Interviewer: The target is the S1 RNA-binding domain-containing protein from Mycoplasmatota: MKNGDIVTGKVKSINKNYFWVDLPNDYQGVVFIQEVSDYYIKNLSEMFVLGDEIKLKVLSVSHRNKKASLSFKAIRPKYLKIPFTYKINETKNGFENLFQHAKKEVEKWRK

The starting nanobody, numbered sequentially along its chain, is: QVQLVESGGGLVQPGRSLRLSCAASGYTLSDGILAWYRQAPGKQRELVASIDFNGRTYYADSVKGRFTISRDNGKNTVYLQMNSLKPEDTAVYYCNVELDGYWGQGTQVTVSS

The two are predicted to dock like this:
Amino acid sequence: MKNGDIVTGKVKSINKNYFWVDLPNDYQGVVFIQEVSDYYIKNLSEMFVLGDEIKLKVLSVSHRNKKASLSFKAIRPKYLKIPFTYKINETKNGFENLFQHAKKEVEKWRK
Amino acid sequence: QVQLVESGGGLVQPGRSLRLSCAASGYTLSDGILAWYRQAPGKQRELVASIDFNGRTYYADSVKGRFTISRDNGKNTVYLQMNSLKPEDTAVYYCNVELDGYWGQGTQVTVSS
């Protein structure tokens, strides 16, 4: 598991400011509320339920401690105020950005 | 035996600054996801700021633009720079290592004219 990977986490604990997930190979992860949505969230427990399996993007990881910081919104354009991402070096890998100045309403980023 | 010790709290006038420190022993802070929480009397403990392994930071809306979390791996210490303090910032401030459940004893910050 490395930064940028998409992993599936199983929701273990939910509180006001974050939720925790169990990850493969005995890793644990945290998703801070700011990484759930760029928009206001009234209550995380209305969005997530204990035991949910959720795809998340790895933002940072410590292999020594088996801990990760994760993002829910990073792979879900509807939770981003700027849903298109510029990828200077990843255009050849099937993700497009770069010369789009106008906002596009395209769901292809979720794959 | 992990210990987190907060310092730098005190009584200050509104508009002034304080810098909180949290020194760790028995734990290498560069391995942790670090946070500052605060709890005012009669209120729930709330997240103020956090910093992850890459230095990505998160702030409560009530402190964004005024508070800055940072760390010094060489001193094994995490900081909270608090500028433009307001009476509503009055609380006990705790440092915390997320997921590992380590907490300091807290340091009082009182903002009063």

Designer: Every structure and binding outcome here comes from computation, and none is measured.

Interviewer: What do the binder mutations D52→Y and F53→S do in CDR2?

Designer: Predicted affinity falls sharply. In the starting design, D52 hydrogen-bonds to target S60 and S69, while F53 lies against the target's S60–S62 strand, K67 and A68. The variant cannot be placed reliably. Crowding by tyrosine and loss of the phenyl ring are both plausible causes, and this pair cannot separate them.

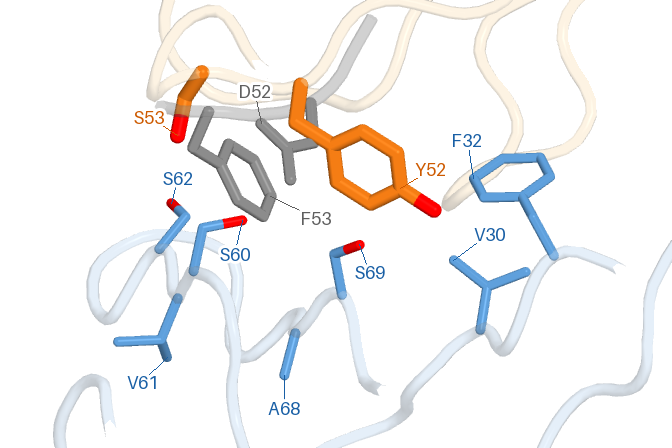
Binder D52→Y and F53→S, overlaid on the earlier pose near target S60, S62 and S69, with old side chains gray, new ones orange and target residues blue. These views use one predicted model apiece and draw its polar contacts as dashes; the text counts only contacts that most of the models share.

Interviewer: And F53→Y alone?

Designer: It is a poorer predicted binder. The ring still meets target S60–S62 and K67 but loses A68. Elsewhere, target Y18 trades contact with binder E98 for binder Y37. The added hydroxyl gains no hydrogen bond, so it may be a burden in this spot.

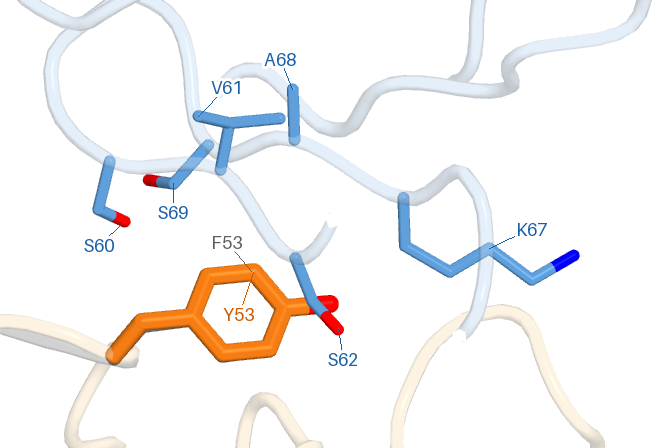
Binder F53→Y beside target S60–S62 and K67–S69.

Interviewer: What about L99→W in CDR3?

Designer: Predicted affinity decreases steeply. The leucine nestles against target W20, Q28, G29, V30 and K67, whereas tryptophan leaves the model without a dependable binding position. The large, rigid indole probably fits this patch poorly, despite being hydrophobic.

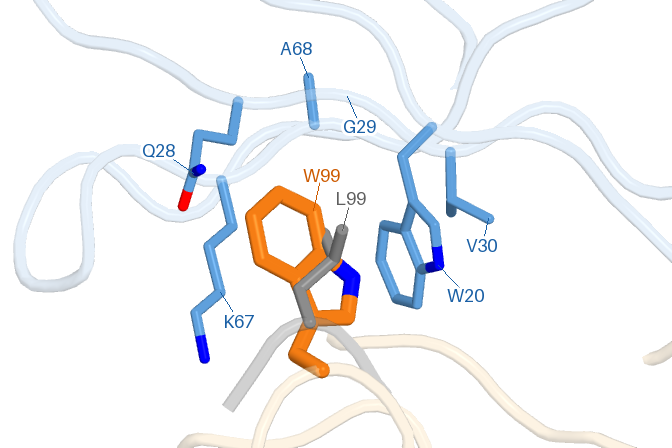
Binder L99→W near target W20, V30 and K67.

Interviewer: How does I33→V in CDR1 fare with Y58→W in CDR2?

Designer: The pair makes a much poorer predicted binder, with no trustworthy placement. Originally I33 touches target F32 and S69, while Y58 rests against F32 and the helical Q34 and E35, hydrogen-bonding to E35. Valine shortens the reach toward F32, and tryptophan removes the hydroxyl. Either could be responsible.

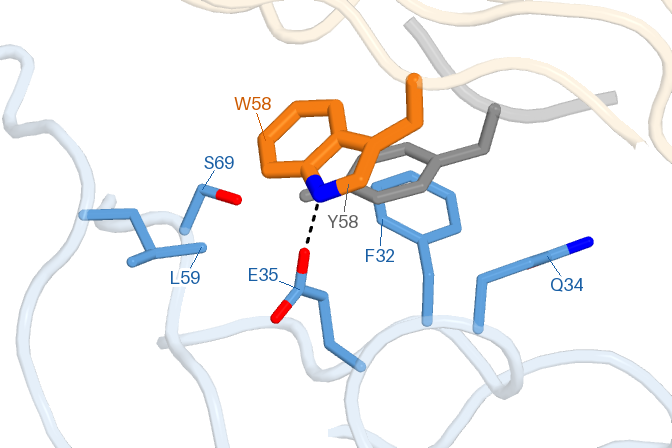
Binder Y58→W beside target F32, Q34 and E35.

Interviewer: Suppose the binder takes F53→D and N54→D.

Designer: Predicted affinity falls a long way. Besides F53's strand contacts, the starting design has N54 touching target S60 and hydrogen-bonding to the backbone of L59. The variant's docking is uncertain. Aspartates offer little nonpolar surface, normally cannot donate a side-chain hydrogen bond and are costly to strip of water, all of which may count here.

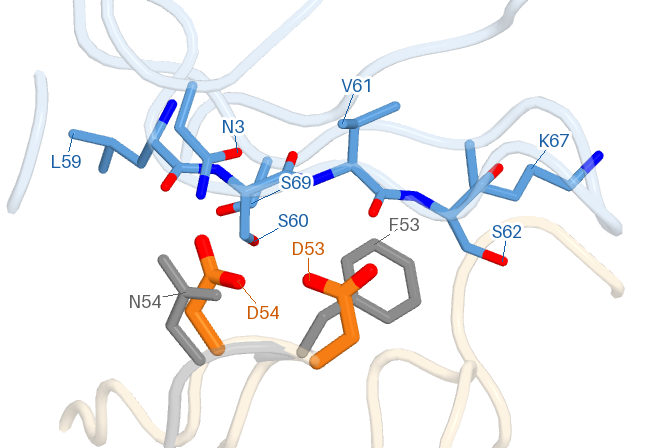
Binder F53→D and N54→D, overlaid on the earlier pose near target L59–S62.

Interviewer: What comes of Y58→P with L99→Y?

Designer: Again there is a large decrease in predicted affinity, and no credible complex emerges. Proline removes the ring that meets target F32 and the hydroxyl that bonds to E35, and it could distort the binder's strand. Tyrosine puts an aromatic where leucine fits against target W20 and V30. Their shares of the loss are unknown.

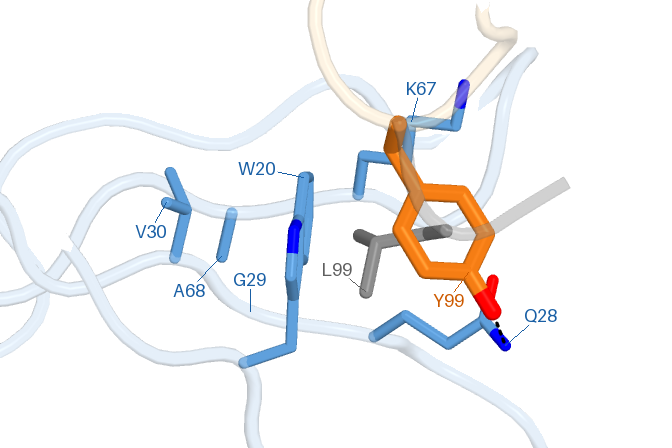
Binder L99→Y near target W20, V30 and K67.

Interviewer: And N54→T together with D100→P in CDR3?

Designer: This variant is a far poorer predicted binder. Threonine replaces the amide at the position that bonds to target L59, and proline removes D100's salt bridge to target K67 while constraining the loop. The resulting pose is too uncertain to show which matters more.

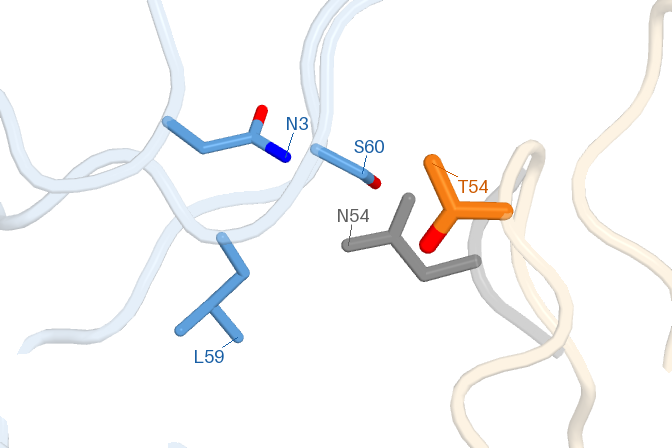
Binder N54→T beside target L59 and S60.

Interviewer: What does R56→M do in CDR2?

Designer: Predicted affinity decreases. Arginine both leans on target L59 and forms a salt bridge with E35. Methionine keeps the L59 contact but has no charge, so the missing bridge is the likely cost.

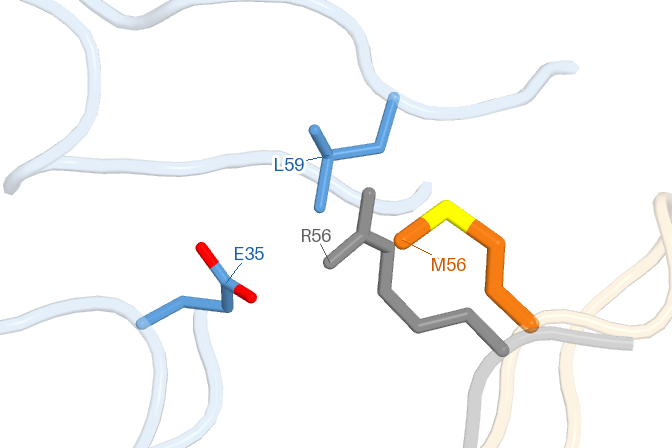
Binder R56→M with target E35 and L59.

Interviewer: How about its neighbor, T57→A?

Designer: Predicted affinity rises, and this variant becomes the current lead. Neither threonine nor alanine makes lasting contact with the target. A hydrogen bond appears elsewhere, between binder D100 and target loop residue N65, but the contacts don't explain how the mutation would cause that.

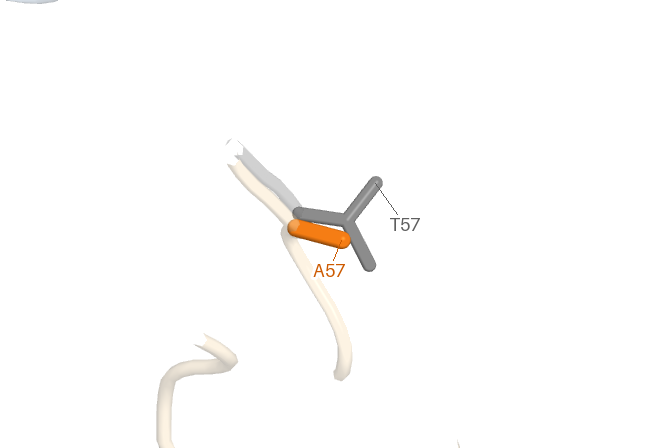
Binder T57→A, with no target residue close enough to draw.

Interviewer: With A57 in place, what does L99→F do?

Designer: It makes a much poorer predicted binder. Phenylalanine touches the same target residues as leucine, including W20, V30 and K67. However, binder I33 loses target S69, binder L47 loses F32, and the bond from D100 to N65 disappears. The ring may fit only by shifting the rest of the binder, consistent with the difficulty of placing tryptophan there.

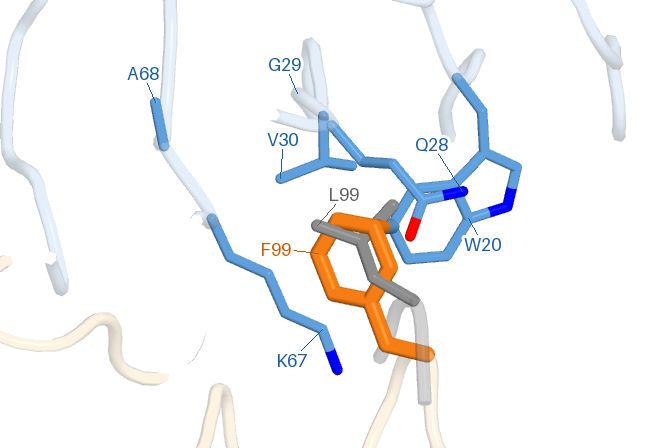
Binder L99→F among target W20, Q28–V30 and K67.

Interviewer: What about S50→W in CDR2?

Designer: Predicted affinity increases, so W50 joins A57 in the current lead. Both serine and tryptophan touch target F32, though the indole offers more surface to that aromatic ring. Binder E98 gains a salt bridge to target K67, and D52 regains a hydrogen bond to S69. Meanwhile binder I33 loses S69, and L99 leaves G29 and V30. The benefit may come from this resettling as much as from the indole itself.

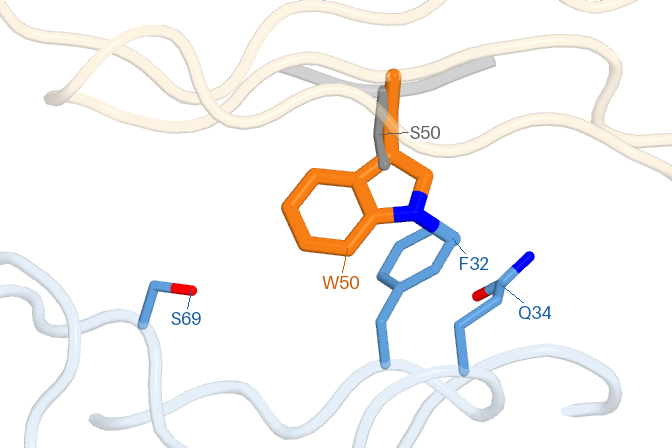
Binder S50→W near target F32, Q34 and S69.

Interviewer: What happens with F53→I and N54→G?

Designer: The result is a better predicted binder, and both mutations enter the current lead. Isoleucine keeps phenylalanine's contacts with target S60–S62, K67 and A68 and adds a backbone hydrogen bond to S69. N54 by this stage only rests against S60, whereas glycine bonds to it through the backbone.

In CDR1, T28 gains a backbone bond to target R64, and D31 bonds to S62 while losing N65. Binder D52 loses its bond to S60, and I33 its contact with V30. A compact hydrophobe beside a flexible glycine may let CDR2 sit closer, but neither mutation can be credited alone.

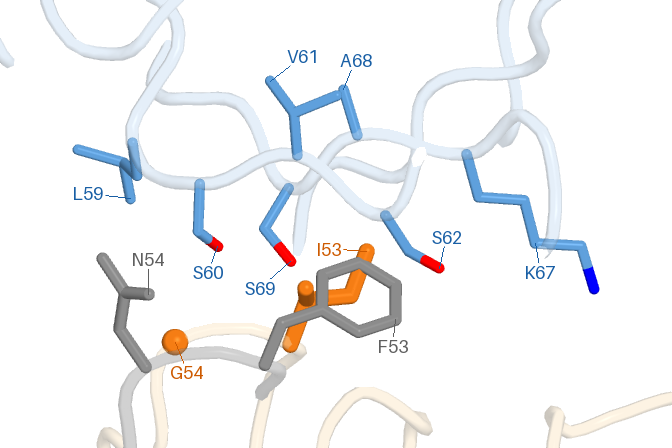
Binder F53→I and N54→G along target L59–S62 and K67–S69.

Interviewer: And Y58→L with L99→I?

Designer: Predicted affinity falls heavily, and the binder has no well-defined position. In the current lead, Y58 still bonds to target E35, and L99 now sits against the aromatic Y18, W20 and F32. Leucine at 58 cannot supply that bond, while isoleucine at 99 branches closer to the backbone. Both stay hydrophobic, so lost bonding or altered shape may be the trouble.

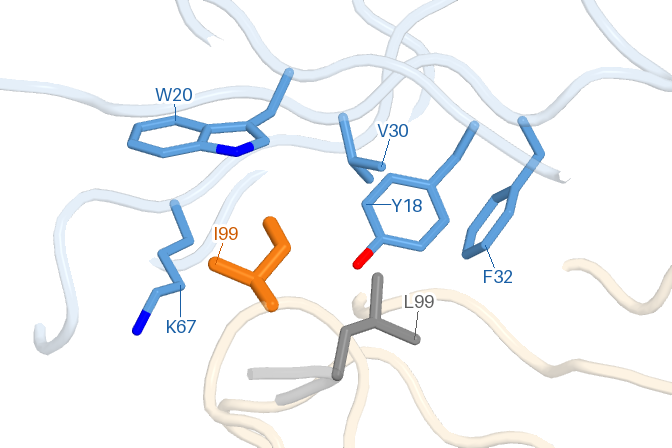
Binder L99→I near target Y18, W20 and F32.

Interviewer: What does G101→E do in CDR3?

Designer: Predicted affinity is essentially unchanged, and the current lead keeps G101. Glycine has no stable target contact, while glutamate forms a salt bridge with K67. Binder T28 also comes to rest against target R64. The cost of pulling charges out of water may offset the new bridge.

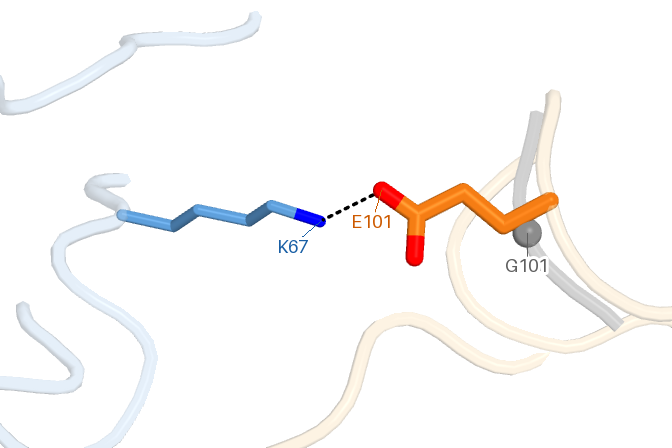
Binder G101→E with target K67.

Interviewer: How do W50→Q and Y59→N fare in CDR2?

Designer: Together they give a far poorer predicted binder. W50 by now reaches target F32 and Q34, but glutamine retains only F32. Y59 makes a backbone hydrogen bond to Q34, which asparagine merely grazes. Binder I53 and T28 also lose their backbone bonds to target S69 and R64. New contacts, including binder E98 to target Y18, apparently don't compensate. A loosened hold around Q34 is a plausible cause, attributable to either mutation.

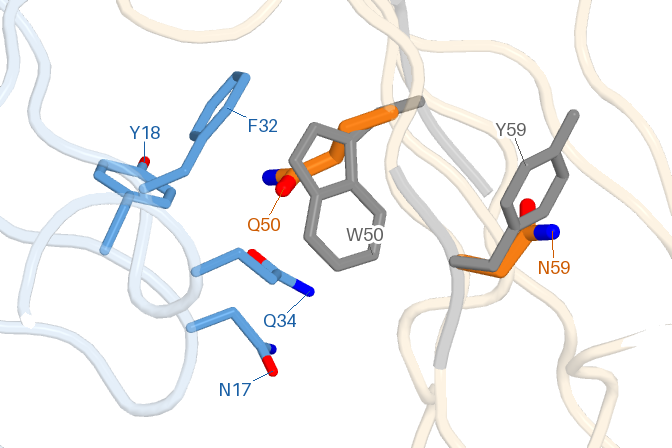
Binder W50→Q and Y59→N near target Y18, F32 and Q34.

Interviewer: And W50→S with G101→E?

Designer: Predicted affinity rises, making this the current lead. Serine keeps target F32 but gives up Q34, and E101 again bridges to K67. Binder T28 swaps its backbone bond to target R64 for a packing contact, while binder L47 loses Y18 and D52 loses F32.

Since G101→E alone is neutral, returning to serine appears to help in this setting, though the contacts don't show why. Tryptophan's earlier advantage comes before I53, G54 and E101 are present, so the preference at 50 seems to depend on the surrounding sequence.

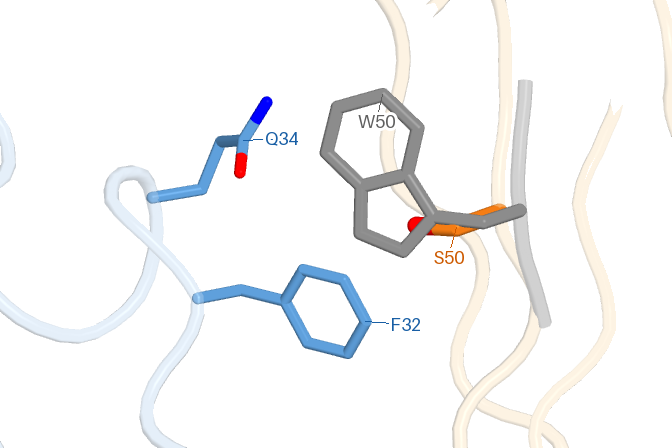
Binder W50→S beside target F32 and Q34.

Interviewer: Which design comes out best overall?

Designer: That last variant, a far better predicted binder than the start, with a confidently modelled interface. It carries F53→I, N54→G, T57→A and G101→E, with position 50 back to serine.

Its sequence is: QVQLVESGGGLVQPGRSLRLSCAASGYTLSDGILAWYRQAPGKQRELVASIDIGGRAYYADSVKGRFTISRDNGKNTVYLQMNSLKPEDTAVYYCNVELDEYWGQGTQVTVSS

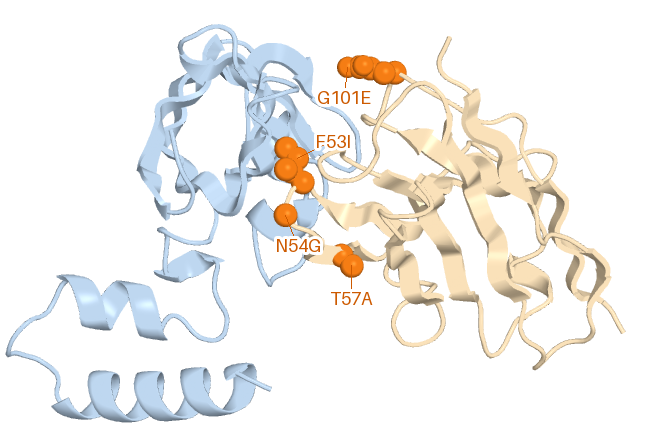
The final complex, with the target pale blue, the binder pale orange and side chains that differ from the start as orange spheres.

Interviewer: So what does this target want from a binder?

Designer: The predictions favor leucine at binder 99, against target Y18, W20 and F32, and tyrosine at 58, touching F32 and bonding to E35. Binder I33 and S50 help cover F32, and Y59 holds Q34 through its backbone. Along the target's S60–S62 strand, they favor a nonpolar residue at 53, with isoleucine followed by glycine the best pairing tried, and D52 alongside at target S69.

Acidic binder residues meet the target's basic ones, D31 at R64 and both E98 and E101 at K67, although an extra salt bridge need not raise predicted affinity. Arginine is preferred to methionine at 56, even though its bridge to E35 is absent from the final model. Alanine is favored at 57 without touching the target.

The clearest things to avoid are aromatics at 99 and an added hydroxyl on the ring at 53. Small polar residues at 53, prolines at 58 or 100, and other replacements of Y58 or Y59 also look unfavorable in the predictions, though that evidence comes only from paired mutations.